Sequence edits in a minibinder against a Bacillaceae TetR family regulator

The target is an HTH-type, TetR family transcriptional regulator from Bacillaceae.

Target sequence: MAKRKLNKEDIFAATDALLTESGYEGFHFKPLAMSLDVGRSTIYEYYPNKEELLAAYMSHIMEAFVHDQKHISQAETFFVQLEKLIYLFMKHDRILLAIDLTPHIEKKANERVKVVLKQLWAHHHQVFDYIRRLVAEGIESGEIRQDVPAHLVETLIFQSISLNKARKTETKEEWASAISELIVKGIRST

Starting minibinder sequence: MSEIMRELEELEREAREAEKKGEPEPAEKLFEAIRLLRDYPKSPFARSRAKLLLREVFLYLAANVEDDELYQQYFNIAKRVFSAAERLARENA

Structure prediction before any mutation:
Amino acid sequence: MAKRKLNKEDIFAATDALLTESGYEGFHFKPLAMSLDVGRSTIYEYYPNKEELLAAYMSHIMEAFVHDQKHISQAETFFVQLEKLIYLFMKHDRILLAIDLTPHIEKKANERVKVVLKQLWAHHHQVFDYIRRLVAEGIESGEIRQDVPAHLVETLIFQSISLNKARKTETKEEWASAISELIVKGIRST
Amino acid sequence: MSEIMRELEELEREAREAEKKGEPEPAEKLFEAIRLLRDYPKSPFARSRAKLLLREVFLYLAANVEDDELYQQYFNIAKRVFSAAERLARENA
Repeated sequence: MAKRKLNKEDIFAATDALLTESGYEGFHFKPLAMSLDVGRSTIYEYYPNKEELLAAYMSHIMEAFVHDQKHISQAETFFVQLEKLIYLFMKHDRILLAIDLTPHIEKKANERVKVVLKQLWAHHHQVFDYIRRLVAEGIESGEIRQDVPAHLVETLIFQSISLNKARKTETKEEWASAISELIVKGIRST
Repeated sequence: MSEIMRELEELEREAREAEKKGEPEPAEKLFEAIRLLRDYPKSPFARSRAKLLLREVFLYLAANVEDDELYQQYFNIAKRVFSAAERLARENA
């Protein structure tokens, strides 16, 4: 017998499942409420419209990544930090799906949605700034070869998140390890 | 294919007009995304890079552009470039 009490994580998990199955076009509060075995009024108690729900879902996905990224110790070597970052890109495999929602919700953004989208931008900027700093420190320490542009290394690292879609039979751990090994061999000082 | 390339050329011109009104950062990202799609229309890597640039534009607009007319102008351009990337993916699948 289902409980009437929902939390936001239950709603986000059902949202993720419905988006995966039906895309943005198939995402509505009716099928969402049905999958949670509640009335639509219960969903409306949390979010007054689908744009606010989707913005919160996007923030939830990005916040989980940022939370894990902040636990990467900056006392670790450049290459250990890089390996951990690549693993987080593979672990948080819903980030690109969440970002693909942006064009659908910004056109109808209200003030609450705009606040969430500003937070998403800040989180995105934090990750890029982390990568930029990590590369700069690796170059300064001599861990990264001096004969390639820092911008190229930064882009290579950041772009690796898109390789999630290329994974087939490998585990996320195996995939991240392989990507990390290839990048490290390409950029390490001899 | 030539229709997509013509549309990308028009979108580049529209982005230059938007840049004259302000906010050079989204314009620069749009120029690079469009260049990738025009120069490498069959490359999945170029499309992936272009889409990440476009995602940055969407988030930048939400966070930093308060002028509603300029916001909508950039947003419309970015959405159409994103659509062009999706169409190139289908044609070269």

All structures and binding effects here are predictions drawn from computer-generated interfaces, and none has been measured.

Under the L59V variant, interaction with the target is predicted to be disfavoured. In the starting design, which serves as the first template, L59 on binder helix 3 rests against target L120, W121 and H124. With valine there, the binder cannot be placed reliably on the target. Valine is shorter than leucine and less suited to a helix, so it may fail to reach this largely hydrophobic patch. The edit is dropped.

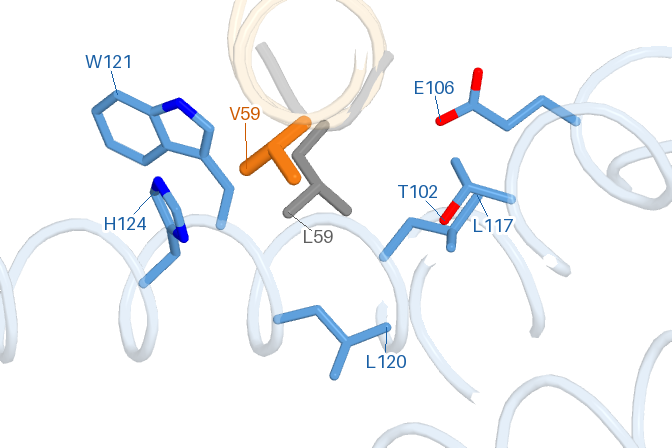
L59V is laid onto the template's pose near target L120, W121 and H124, with the old side chain in gray, the new one in orange and target residues in blue. Only one of the repeated predictions is pictured each time, with dashes for its possible hydrogen bonds; the text goes by what most predictions agree on, which may be fewer bonds.

With A62K in place, the binder is expected to bind the target more loosely. A62, also on helix 3, lies against target L117, and the lysine variant has no dependable bound arrangement. A long, charged side chain probably fits poorly where a methyl group meets a leucine. The template keeps A62.

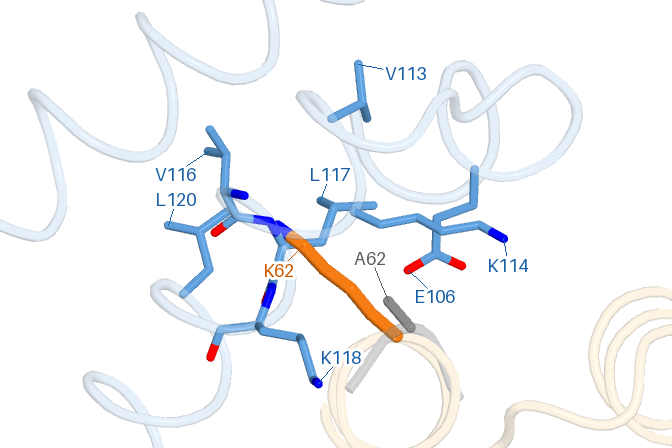
A62K is overlaid on the template's pose beside target K114, L117 and K118.

Predicted binding to the target, given A63R, drops. The helix 3 alanine sits against target K118 and W121, whereas the variant yields no trustworthy complex. Arginine may crowd this spot, and it would bring a positive charge close to that of target K118. The template is unchanged.

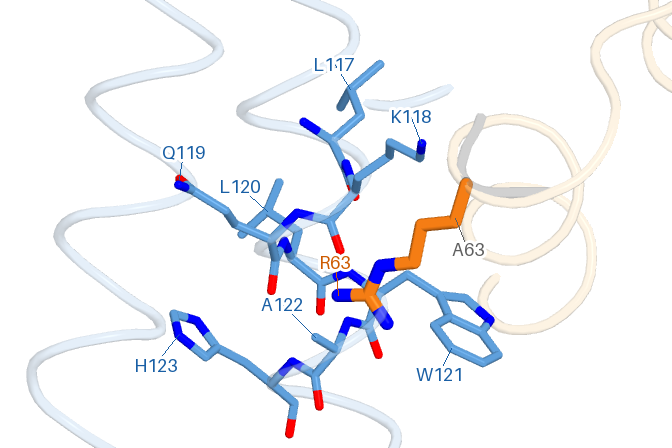
A63R is superimposed on the template's pose, with target L117, K118 and W121 nearby.

When it comes to L52E+V81L, modelled binding gets worse. In the template, L52 on helix 3 contacts target Q159 and I161, while V81 on helix 4 has no consistent partner on the target. The variant's placement is uncertain. Burying a carboxylate beside target I161 is a plausible cost, but the effects of the two edits cannot be separated, and neither is kept.

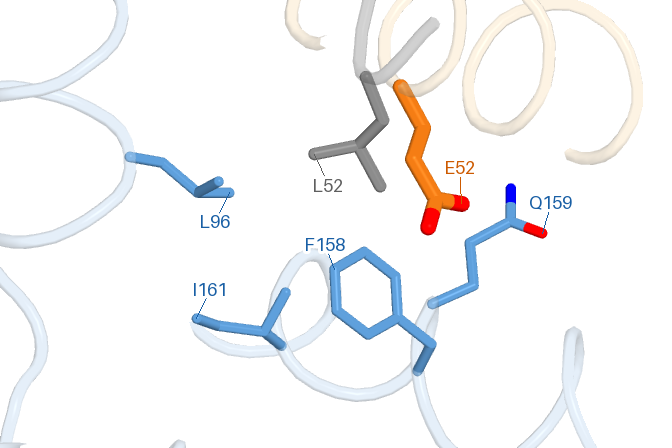
L52E is shown with target L96, F158, Q159 and I161.

Under the F58K+Y60Q variant, the computed interaction is disfavoured. Both edits remove aromatic rings from helix 3, where F58 lies on target T102 and P103 and Y60 leans on target W121. No reliable binding mode emerges for the variant. Flexible polar side chains probably replace these broad packing surfaces poorly, although either edit could account for the loss. Both rings stay in the template.

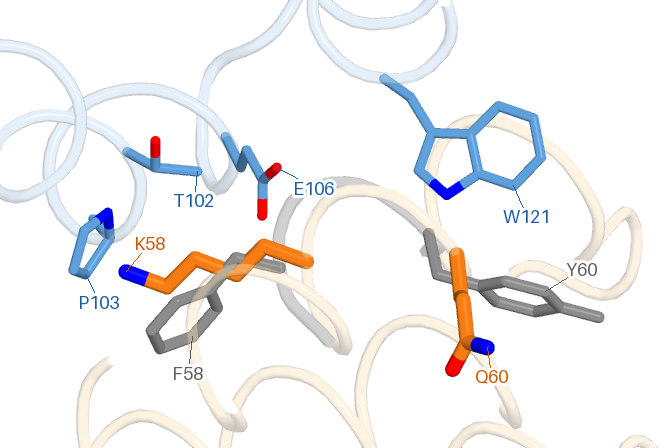
F58K+Y60Q is laid onto the template's pose alongside target T102, P103, E106 and W121.

Once L59P is introduced, the binder is predicted to hold the target more loosely. The leucine that meets target L120, W121 and H124 is again removed, and again the complex is poorly defined. Proline lacks a backbone amide hydrogen and may distort helix 3. Since valine also fares worse than leucine, this position seems to need both reach and a good fit to the helix. L59 is retained.

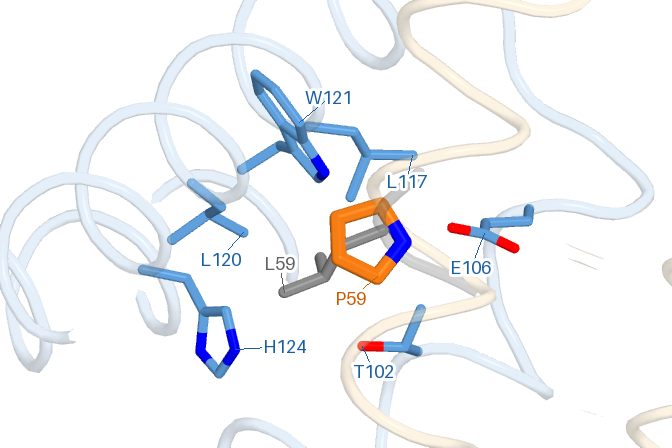
L59P is overlaid on the template's pose among target L117, L120, W121 and H124.

Predicted binding, given F82W, rises sharply. On helix 4, F82 only grazes target D100, and the tryptophan does the same, so the contacts do not explain the size of the gain. The larger ring might improve packing within the binder or at the rim of the interface, but this is conjecture. The F82W variant becomes the template.

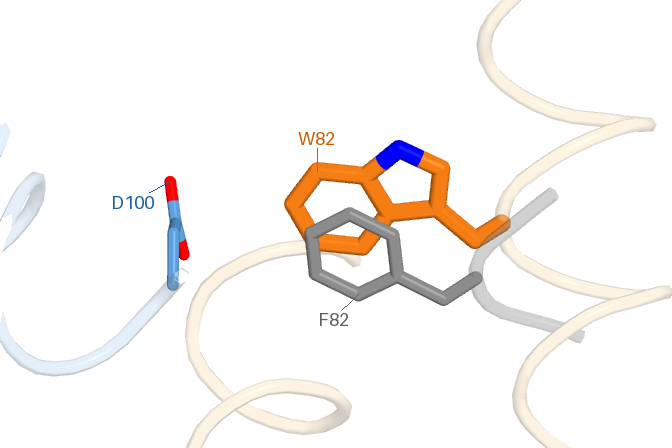
F82W is shown next to target D100.

As for N64S, binding is expected to get worse. N64, at the end of helix 3, brushes target W121, while serine keeps no regular contact with the target. Elsewhere, binder F45 gains a contact with target Q159. These small shifts give no clear reason for the decline, though the shorter side chain may leave the edge of the target tryptophan less covered. The edit is set aside.

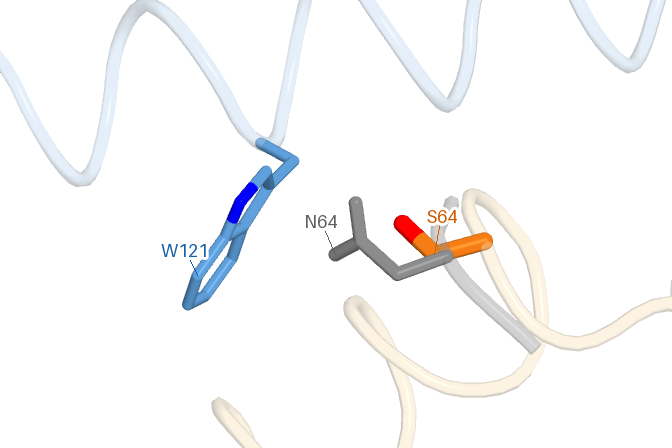
N64S is shown beside target W121.

Under the F58E+A63E variant, interaction with the target is predicted to be strongly disfavoured. The template's F58 covers target T102 and P103, and its A63 fits against target K118 and W121. With two glutamates on helix 3, the binder finds no convincing position. Although E63 could in principle pair with target K118, no benefit is apparent. Every charged variant at these two positions fares worse, which suggests a need for nonpolar packing, but F58 is never edited alone. Neither edit is carried forward.

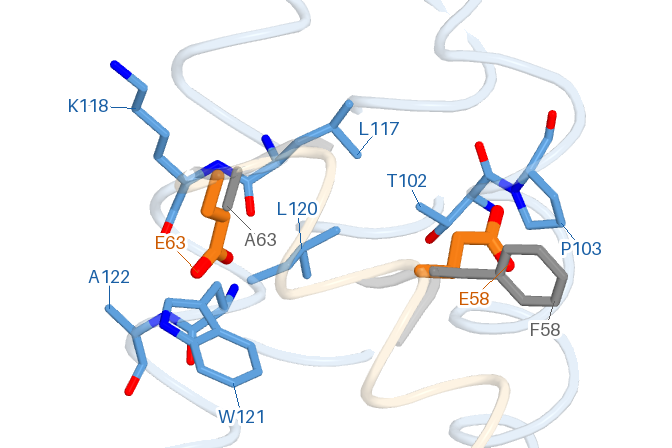
F58E+A63E is superimposed on the template's pose near target T102, P103, K118 and W121.

Once K42S+R55F is introduced, the binder is modelled as binding the target far more tightly. Binder position 42 lies in a loop and makes no lasting target contact as either lysine or serine. On helix 3, R55 lies along target L96, I99 and D100 and forms a salt bridge with D100, whereas F55 settles against target I99, T102 and H124.

The change extends to helix 4 of the binder, where Y71 gains a hydrogen bond to the backbone of target K107, F75 meets target E106, and W82 reaches target I99. Binder L59 loses its contact with target H124. A rigid ring may fill this partly hydrophobic site well enough to outweigh the lost salt bridge and let the neighbouring helix seat more closely. Its location makes R55F the likelier contributor, but no variant isolates it. Both edits join F82W in the template.

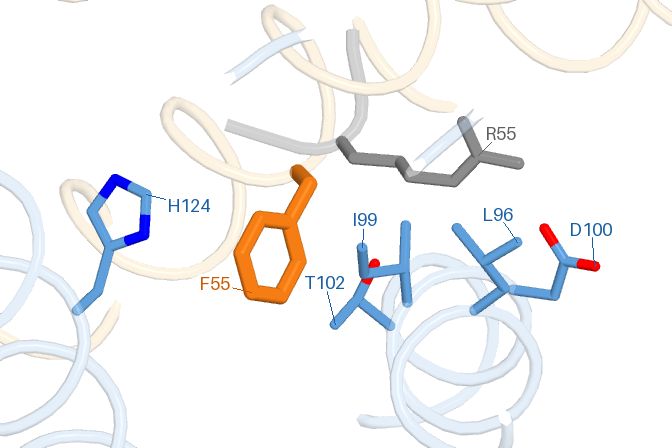
R55F is shown among target L96, I99, D100, T102 and H124.

Computed binding, given the reversion W82F, drops steeply. In the current template, W82 touches target I99, D100 and P103, and phenylalanine touches the same residues. The differences lie elsewhere: binder R49 loses a hydrogen bond to target Q159, and binder F55 parts from target H124. A new contact between binder F45 and target A166 and a salt bridge between binder K51 and target D100 evidently do not compensate. The bulkier indole may help set how the whole binder sits on the target, in line with its earlier benefit. W82 stays.

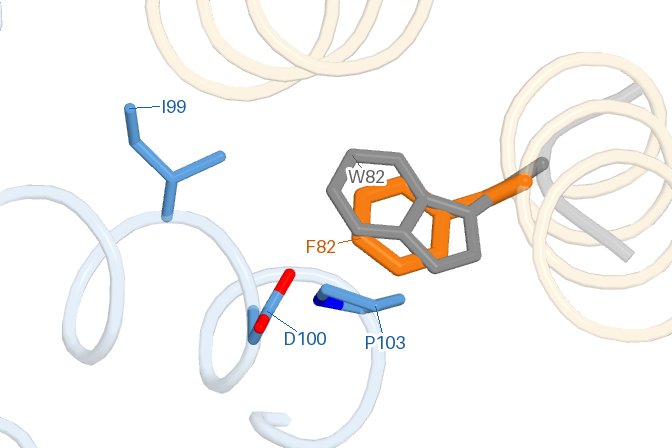
W82F is shown against target I99, D100 and P103.

When it comes to Q72R+W82F, predicted binding gets much worse. Q72 on helix 4 lightly touches target E106 and K108, while arginine holds no stable contact, despite the possibility of pairing with that glutamate. At binder position 82, phenylalanine keeps target D100 but loses I99 and P103. The reversion is already very costly by itself, so the effect of Q72R is unclear, except that it offers no rescue. The template stands.

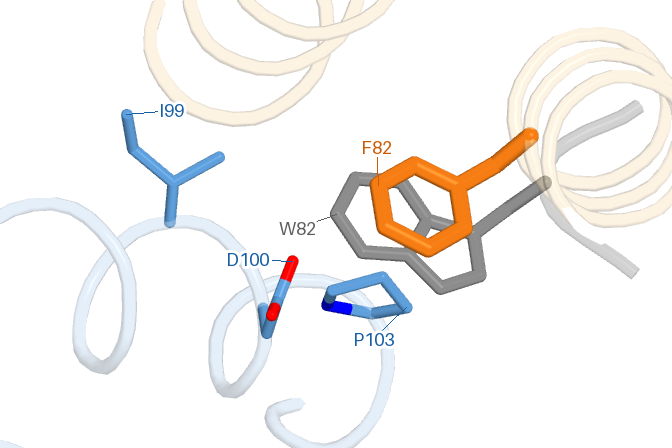
The W82F edit of Q72R+W82F is shown with target I99, D100 and P103.

Under the E66Q variant, interaction with the target is expected to be essentially unaffected. E66, in the binder loop between helices 3 and 4, forms salt bridges with target K114 and K118, whereas glutamine only skims target K107 and K114. These ion pairs apparently add little, perhaps because water competes well for flexible charged side chains at a protein surface. With no clear gain, the template keeps E66.

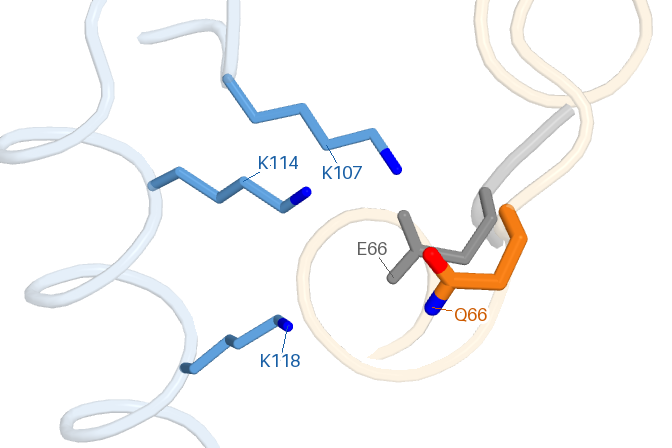
E66Q is shown near target K107, K114 and K118.

With E56H in place, the binder is predicted to bind the target more tightly. E56 on helix 3 lies against target H124 and hydrogen-bonds to it. Histidine preserves a hydrogen bond to that residue and adds packing against target W121, while binder L59 regains its contact with target H124. The imidazole probably suits this site because it offers both a polar partner for the target histidine and a flat ring for the tryptophan. E56H enters the template.

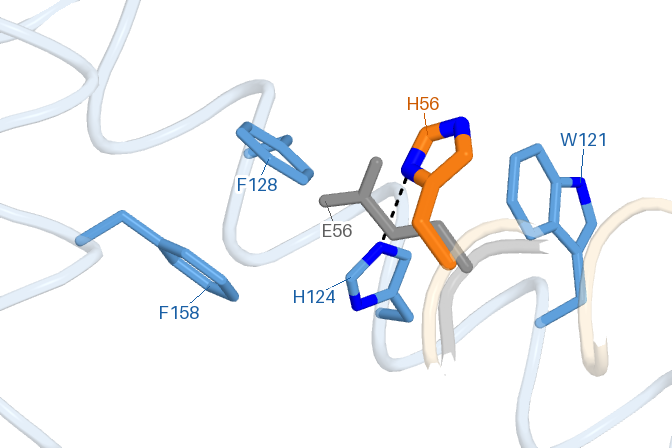
E56H is shown with target W121, H124, F128 and F158.

Modelled binding, given L52I+A62M, drops. On helix 3, L52 contacts target F158, Q159 and I161, and isoleucine loses I161. Methionine at binder position 62 keeps the alanine's contact with target L117 and also reaches target I105. Meanwhile, binder Q72 loses a hydrogen bond to target E106, and binder F75 separates from target P103. Isoleucine's branching may fit less well, or the larger methionine may push helix 4 away; the paired edits do not distinguish these explanations. Neither is kept.

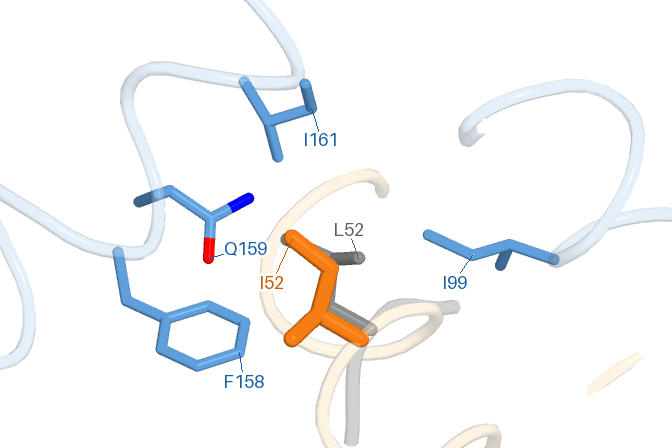
L52I is shown beside target I99, F158, Q159 and I161.

The best design overall carries K42S+R55F+E56H+F82W. It is predicted to bind far better than the starting design, and its interface is modelled with confidence.

Final sequence: MSEIMRELEELEREAREAEKKGEPEPAEKLFEAIRLLRDYPSSPFARSRAKLLLFHVFLYLAANVEDDELYQQYFNIAKRVWSAAERLARENA

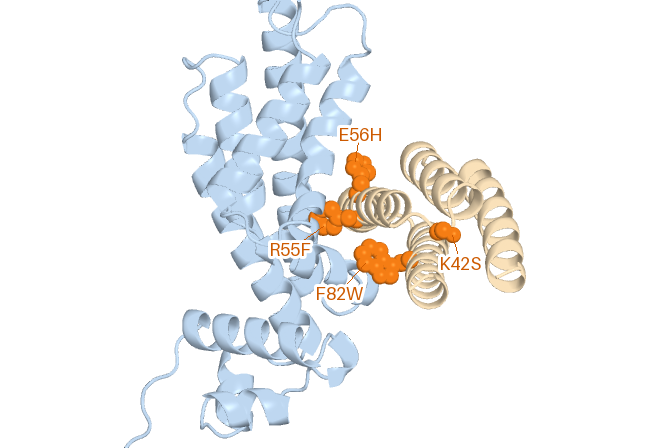
The final complex is shown with the target in pale blue, the binder in pale orange and the side chains that differ from the start as orange spheres.

Against this target, the predictions favour a binder whose helix 3 presents a mostly nonpolar, closely fitted face. They support leucine at position 59 against target L120, W121 and H124, and small side chains at 62 and 63 against target L117, K118 and W121. At position 56 they prefer histidine, which can both pack and hydrogen-bond, to glutamate. On evidence from paired edits only, they also favour leucine at 52 against target F158, Q159 and I161, phenylalanine at 55 (introduced with serine at 42) against target I99, T102 and H124, and aromatic rings at 58 and 60.

On helix 4, the predictions strongly favour tryptophan over phenylalanine at 82, beside target I99, D100 and P103. Binder Y71, Q72 and F75 extend the interface across target P103, E106 and K107, although their individual worth is untested. The changes to avoid are valine or proline at 59, serine at 64, and long or charged side chains at 62 and 63, and probably also charged or polar replacements at 52, 58 and 60. Salt bridges from binder positions 55 and 66 appear dispensable, so predicted binding seems to depend more on well-fitted aromatic and aliphatic surfaces than on matching the target's charges.